# Changing the interface of a minibinder for an Lrp/AsnC family regulator

The target is an archaeal Lrp/AsnC family transcriptional regulator.

Target sequence: MNESITAYVLIKTEVGKTDFVLKDILDIPKVSKGTMVTGDYDIVVEIVSDSVDDILSTVAQEIRQIRDVTETKTLIGTKLPSYSPRGNL

Starting minibinder: DMLIIVTFRPGGKSSIEVINLETGDTLDIDIEVKDGRQLIIGYVNGEQRYEVEMDADPRFIVDLVVRLVEADNIRESFEILLEHVKEVMQ

Modelled complex:
């Protein structure tokens, strides 16, 4: 229960607004990394926390409240070792 | 080894997908909030196994996922959904 959880959040934005949304996302303290991506989603965010409640509350109360965010999809692996290819950002 | 995916969409529509990465078994929970009510539909391996409508609870999804992370298999995940609904409806 005390181990860190890494969650990945896929974010869909209104057309033409991804740059603005990403800037707002990167101001959120719990967000450890964020980048634009291609495909059905526009931004991928990493949140590291020891609490699933904290992760999902951050999505619901901060990320989703950003103007022009239309959909979020949060991926949480359970009982898996955490892995980060870069180890920092 | 379990993966949980939580999706929030416009129009009060949300979903929780629980995937057992070892077996491929799944639990999908679709939740729609409308007019102060929430409709919850549960699918096990793609087949609808559960449906309930109840008063909307803004903490329902977060509190449910916190419980789901403790499950070891999809049968346990489904049992957790049923217990969670019963407790919230009280």
């Amino acid at each position: 229960m005390n181990e860190s959880i890494t969650a990945y959040v896929l974010i869909k934005t209104e057309v033409g607004k991804t740059d603005f949304v990403l800037k707002d996302i990167l101001d959120i303290p719990k967000v450890s990394k964020g980048t634009m991506v291609t495909g059905d989603y526009d931004i991928v965010v990493e949140i590291v926390s020891d609490s699933v409640d904290d992760i999902l509350s951050t999505v619901a109360q901060e990320i989703r409240q950003i103007r022009d965010v239309t959909e979020t999809k949060t991926l949480i692996g359970t009982k898996l070792p955490s892995y980060s290819p870069r180890g920092n950002l | 080894d379990m993966l949980i995916i939580v999706t929030f969409r416009p129009g009060g529509k949300s979903s929780i997908e629980v995937i057992n990465l070892e077996t491929g078994d799944t639990l999908d929970i679709d939740i729609e909030v409308k007019d102060g009510r929430q409709l919850i539909i549960g699918y096990v391996n793609g087949e609808q196994r559960y449906e309930v409508e109840m008063d909307a609870d803004p903490r329902f999804i977060v509190d449910l996922v916190v419980r789901l992370v403790e499950a070891d298999n999809i049968r346990e995940s489904f049992e957790i959904l049923l217990e969670h609904v019963k407790e919230v409806m009280q």

Binding was never measured; every structure and effect described here is a computed prediction.

## Round 1: Ile4Thr and Arg59Leu

Ile4, on the binder's first strand, made a backbone hydrogen bond with target Ile76 and rested against target Thr78. Arg59, on its first helix, formed a salt bridge with target Asp53. The predicted effect of Ile4Thr with Arg59Leu on binding was unfavorable, and both were dropped. The variant could not be placed reliably on the target. Lost hydrophobic bulk, lost charge or both may have been responsible.

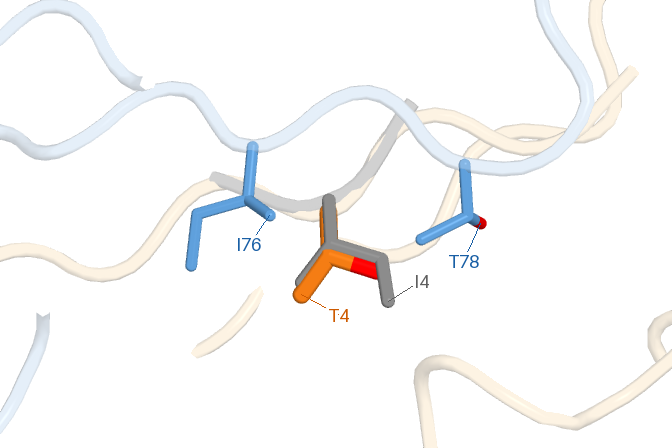
Ile4Thr near target Ile76 and Thr78, with the old side chain gray, the new one orange and target residues blue. Each close-up shows one of several predicted models, with close polar atoms joined by dashes; the discussion ignores those that don't recur across predictions.

## Round 2: Ala71Gln

Binder Ala71, in a loop, only grazed target Lys79. With Ala71Gln, the binder was expected to bind far worse, so alanine stayed. No trustworthy complex emerged. So faint a contact did not explain this, although the loop may need a small residue.

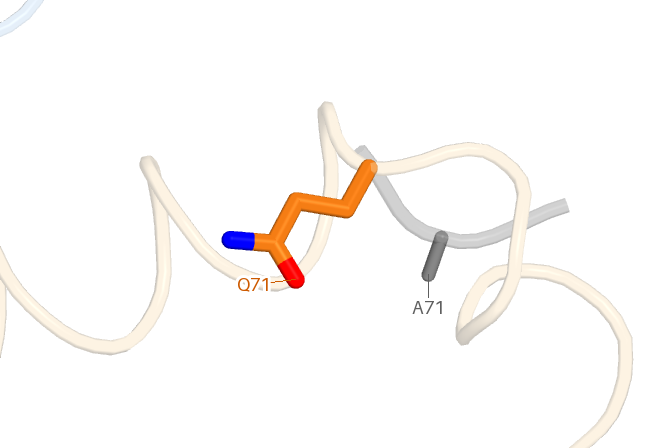
Ala71Gln laid onto the earlier design's pose, with no target residue near enough to draw.

## Round 3: Asp1Asn and Met2Val

Binder Asp1 lay against target Leu80, and Met2 began the first strand with backbone hydrogen bonds to target Thr78. Asp1Asn with Met2Val was predicted to weaken binding, and neither was kept. The binding arrangement became uncertain, and the two effects could not be separated.

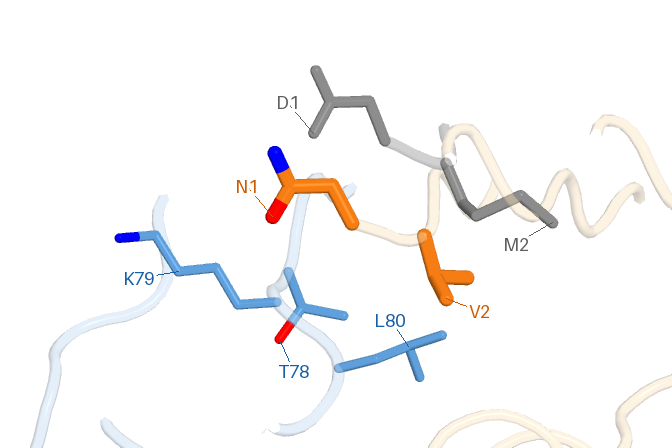
Asp1Asn and Met2Val near target Thr78, Lys79 and Leu80.

## Round 4: Glu70Gln

Glu70, on the binder's first helix, had a hydrogen bond involving backbone with target Lys79. Predicted binding placed Glu70Gln about level with the best design so far, which remained the starting one. Glutamine only brushed that lysine, suggesting that neither the bond nor the negative charge contributed much.

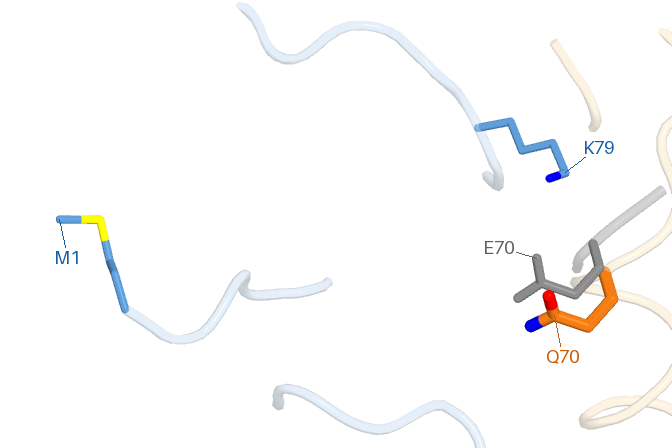
Glu70Gln with target Met1 and Lys79.

## Round 5: Pro10Asp

Binder Pro10, in the loop after the first strand, sat against target Thr70. The computed effect of Pro10Asp on binding was favorable, and it was carried forward. Aspartate retained that contact and added a backbone hydrogen bond with target Thr70 and a salt bridge with target Arg64. Proline lacks a backbone NH, so replacing it probably helped extend the strand pairing while also supplying a complementary charge.

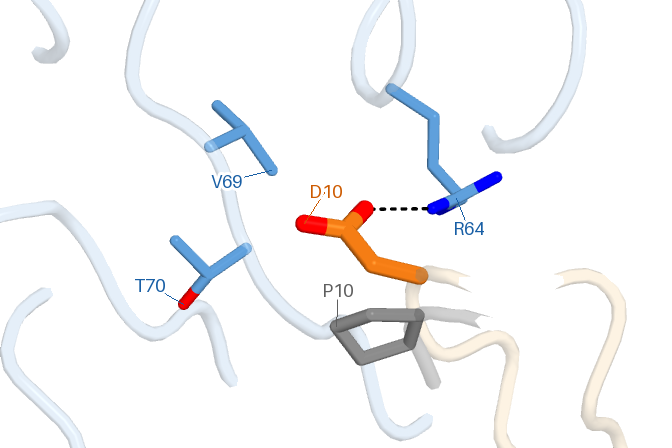
Pro10Asp with target Arg64, Val69 and Thr70.

## Round 6: Arg59Tyr

Binder Arg59 still formed its salt bridge with target Asp53. With Arg59Tyr, the binder was predicted to bind worse, so arginine stayed. Tyrosine found no lasting partner, although binder Phe8 gained a backbone hydrogen bond to target Arg64. A neutral ring apparently could not replace arginine beside the acidic residue.

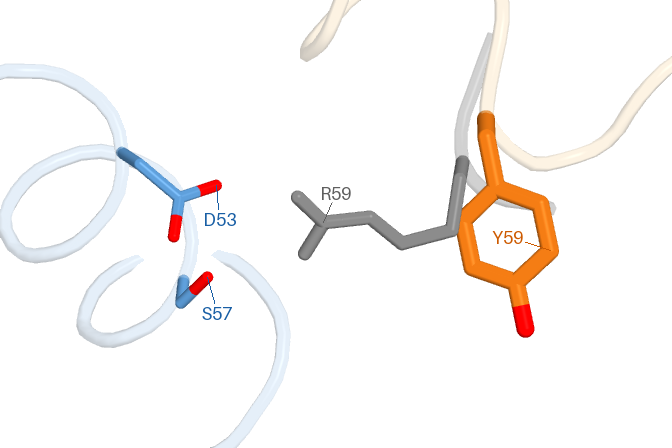
Arg59Tyr with target Asp53 and Ser57.

## Round 7: Leu3Phe

Leu3, on the binder's first strand, made only glancing contact with target Ile76 and Gly77. Leu3Phe was predicted to weaken binding and was discarded. Phenylalanine pressed against both residues and reached target Leu80. The contacts left the loss unexplained, showing that touching more of the target need not improve a design.

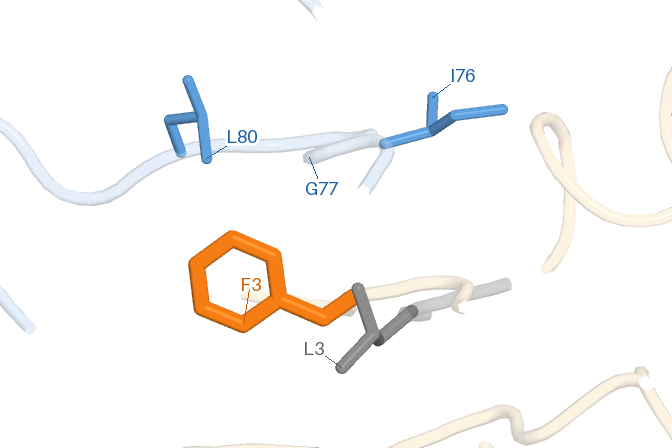
Leu3Phe with target Ile76, Gly77 and Leu80.

## Round 8: Phe8Tyr

Phe8, on the same binder strand, nestled against target Val59, Ala60 and Arg64 and made a backbone hydrogen bond with target Thr72. Predicted binding put Phe8Tyr above the best design so far, and it joined Pro10Asp. Tyrosine kept these contacts except the one with Ala60, while binder Asp10 lost its salt bridge. The contacts did not account for the gain, though a hydroxyl-bearing ring may suit this partly polar site.

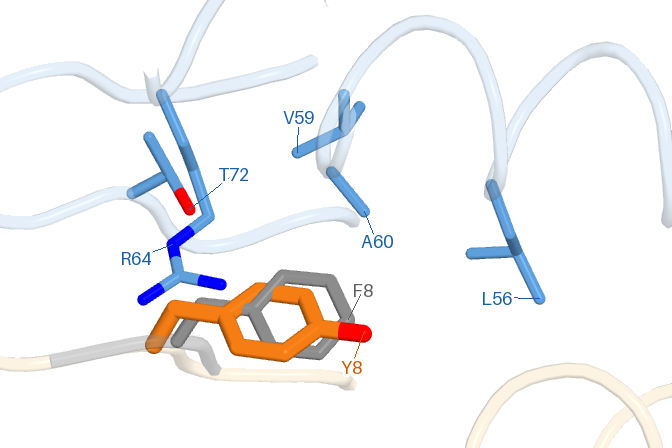
Phe8Tyr with target Leu56, Val59, Ala60, Arg64 and Thr72.

## Round 9: Val6Arg

Val6, midway along the binder's first strand, touched target Leu56 and made a backbone hydrogen bond with target Thr74. The predicted effect of Val6Arg on binding was strongly unfavorable, and valine was retained. No dependable pose was found. The position probably needs a compact hydrophobic side chain, and arginine is long and charged.

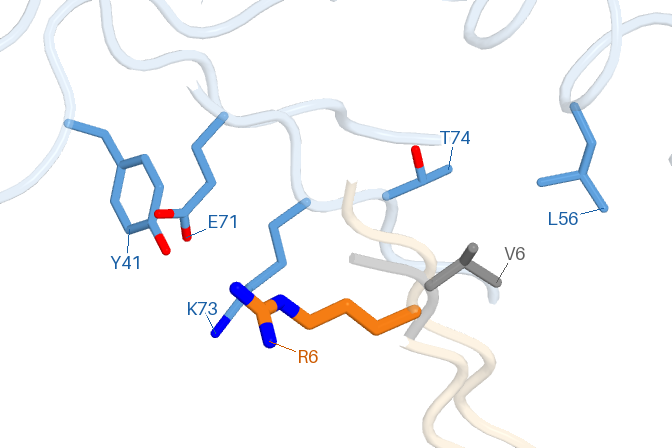
Val6Arg laid onto the earlier design's pose, with target Tyr41, Leu56, Glu71, Lys73 and Thr74.

## Round 10: Arg59Lys

Besides its salt bridge with target Asp53, binder Arg59 now hydrogen-bonded to target Ser57. With Arg59Lys, the binder was expected to bind worse, so arginine again stayed. Lysine made no persistent contact, and binder Val62 lost touch with target Asp53. Positive charge alone seemed insufficient: arginine's reach and broad guanidinium group probably let it engage both partners, as neither lysine nor tyrosine did.

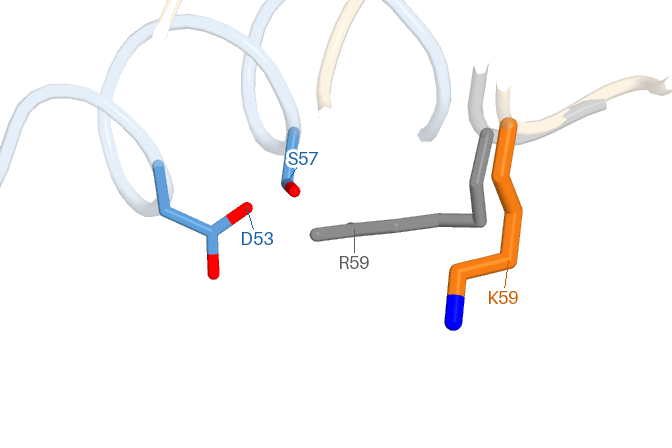
Arg59Lys with target Asp53 and Ser57.

## Round 11: Val6Ser and Asp10Ser

Binder Val6 touched target Leu56, and the backbones of binder Val6 and Asp10 bonded to target Thr74 and Thr70, respectively. Val6Ser with Asp10Ser was predicted to weaken binding greatly, and both were rejected. The serines instead touched target Leu75 and Glu71. Binder Met2 and Ile4 lost their backbone bonds, while binder Asp1 and Leu3 bonded to target Thr78. The strand appeared to have slipped out of register, though neither change alone could be blamed.

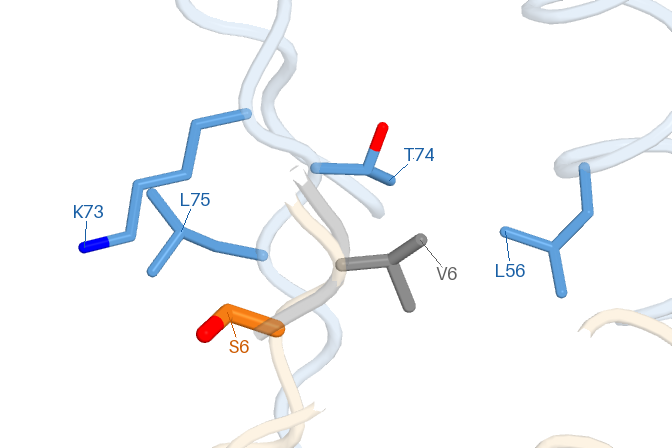
Val6Ser with target Leu56, Lys73, Thr74 and Leu75.

## Round 12: Arg9Asn

Arg9, ending the binder's first strand, lay against target Glu71 and formed a salt bridge with it, despite the like charge of target Lys73 nearby. Predicted binding placed Arg9Asn far below the best design so far, so arginine was kept. Asparagine still touched Glu71 but lost the bridge, which apparently outweighed any relief from repulsion.

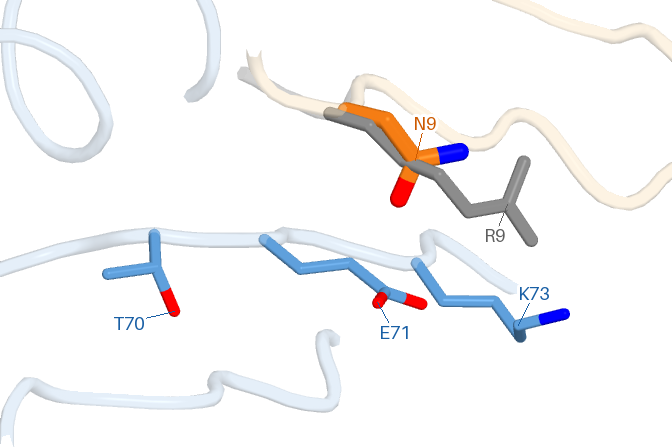
Arg9Asn with target Thr70, Glu71 and Lys73.

## Round 13: Ile4Leu and Asp72Ser

Binder Ile4 made its backbone bond with target Ile76. Binder Asp72, in a loop, hydrogen-bonded to target Thr78 and leaned on target Lys79, forming a salt bridge. The computed effect of Ile4Leu with Asp72Ser on binding was strongly unfavorable, and neither was adopted. Leucine preserved the backbone bond, but serine had no stable partner, and binder Arg59 lost its bond to target Ser57. Losing the aspartate's contacts was a plausible cause, although leucine's lower preference for strands could also have mattered.

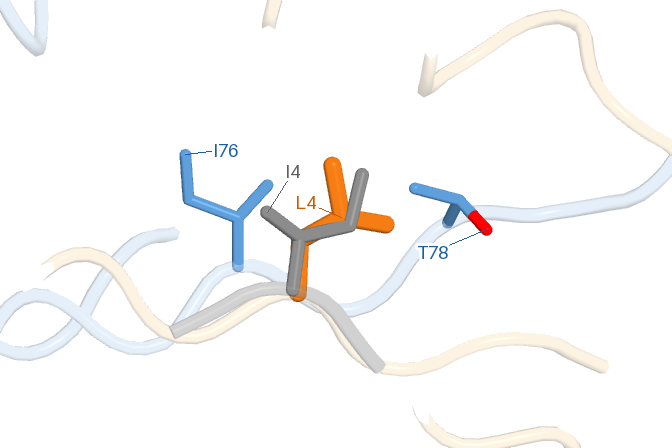
Ile4Leu with target Ile76 and Thr78.

## Round 14: Val62Ile

Val62, on the binder's first helix, rested against target Asp53 and Leu56. With Val62Ile, the binder was predicted to bind better, and the change was carried forward. Isoleucine touched the same residues, so its extra carbon probably filled the space between the helices more snugly.

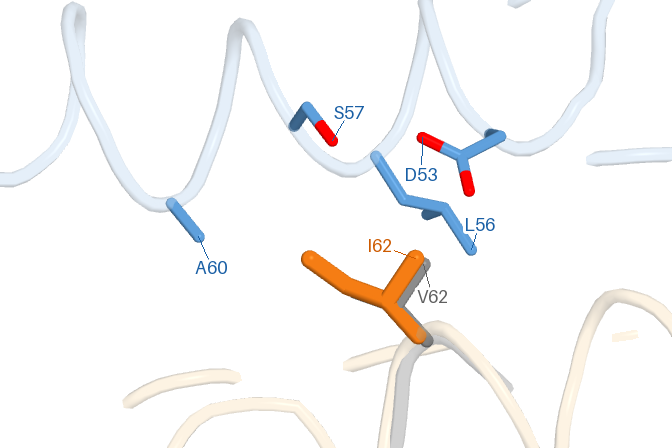
Val62Ile with target Asp53, Leu56, Ser57 and Ala60.

## Round 15: Ile62Asn

Binder Ile62 now occupied that spot against target Asp53 and Leu56. Ile62Asn was predicted to weaken binding, so isoleucine remained. Asparagine kept the Leu56 contact and hydrogen-bonded to target Ser57, but left Asp53. Elsewhere, binder Ile4 regained contact with target Thr78, and binder Asp10 lost its backbone bond. The new polar bond seemingly could not compensate for poorer hydrophobic packing.

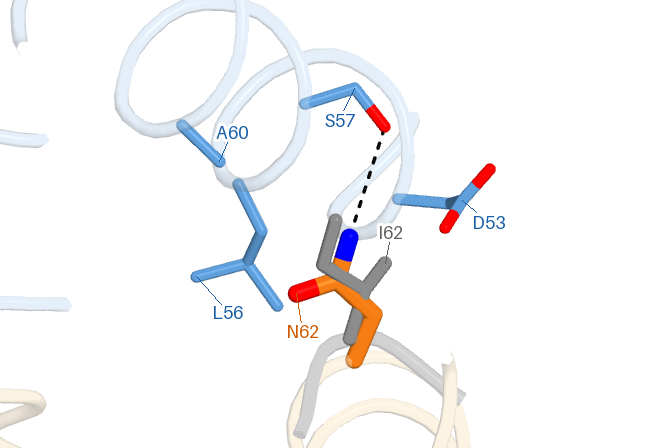
Ile62Asn with target Asp53, Leu56, Ser57 and Ala60.

## Round 16: Asp1Ser and Gly11Pro

Binder Asp1 only skimmed target Thr78 and Lys79, while binder Gly11, in a loop, had no consistent target contact. Predicted binding placed Asp1Ser with Gly11Pro above the best design so far, and both were kept. Serine settled against target Leu80, and proline stayed clear of the target. Binder Asp10 recovered its salt bridge with target Arg64 but no longer packed against target Thr70. Proline may have stiffened the loop, but neither change could be credited alone.

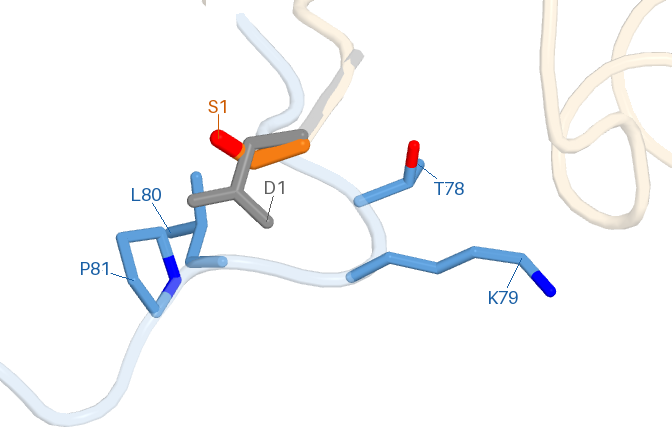
Asp1Ser with target Thr78, Lys79, Leu80 and Pro81.

## The resulting design

The best design overall carried Asp1Ser, Phe8Tyr, Pro10Asp, Gly11Pro and Val62Ile. It was predicted to bind far better than the starting design, with a confidently modelled interface.

Final sequence: SMLIIVTYRDPGKSSIEVINLETGDTLDIDIEVKDGRQLIIGYVNGEQRYEVEMDADPRFIIDLVVRLVEADNIRESFEILLEHVKEVMQ

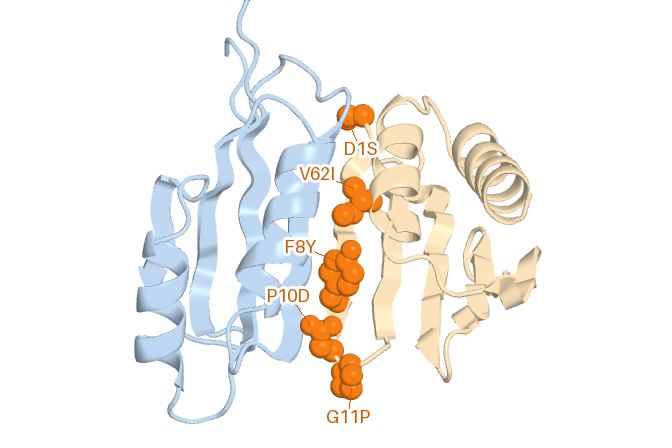
The final complex, with the target pale blue, the binder pale orange and side chains that differ from the start as orange spheres.

## What this target wants

The predictions favor a binder strand paired in register with the target's, through backbone bonds from binder positions 2, 4, 6, 8 and 10 to target Thr78, Ile76, Thr74, Thr72 and Thr70. They favor hydrophobic side chains against the target's helix, with binder Val6 and Ile62 on Leu56, and the ring of binder Tyr8 against Val59 and Arg64.

Around this core, they favor complementary charges: binder Arg9 for target Glu71, binder Arg59 for target Asp53, binder Asp10 for target Arg64 and, less certainly, binder Asp72 for target Lys79. Binder Ser1 and Pro11 were supported only as a pair, and position 70 tolerated losing its charge.

In the binder, the predictions argue against polar or charged residues at 6 and 62, replacing either arginine (even with lysine at 59), and extra bulk at 3 or 71.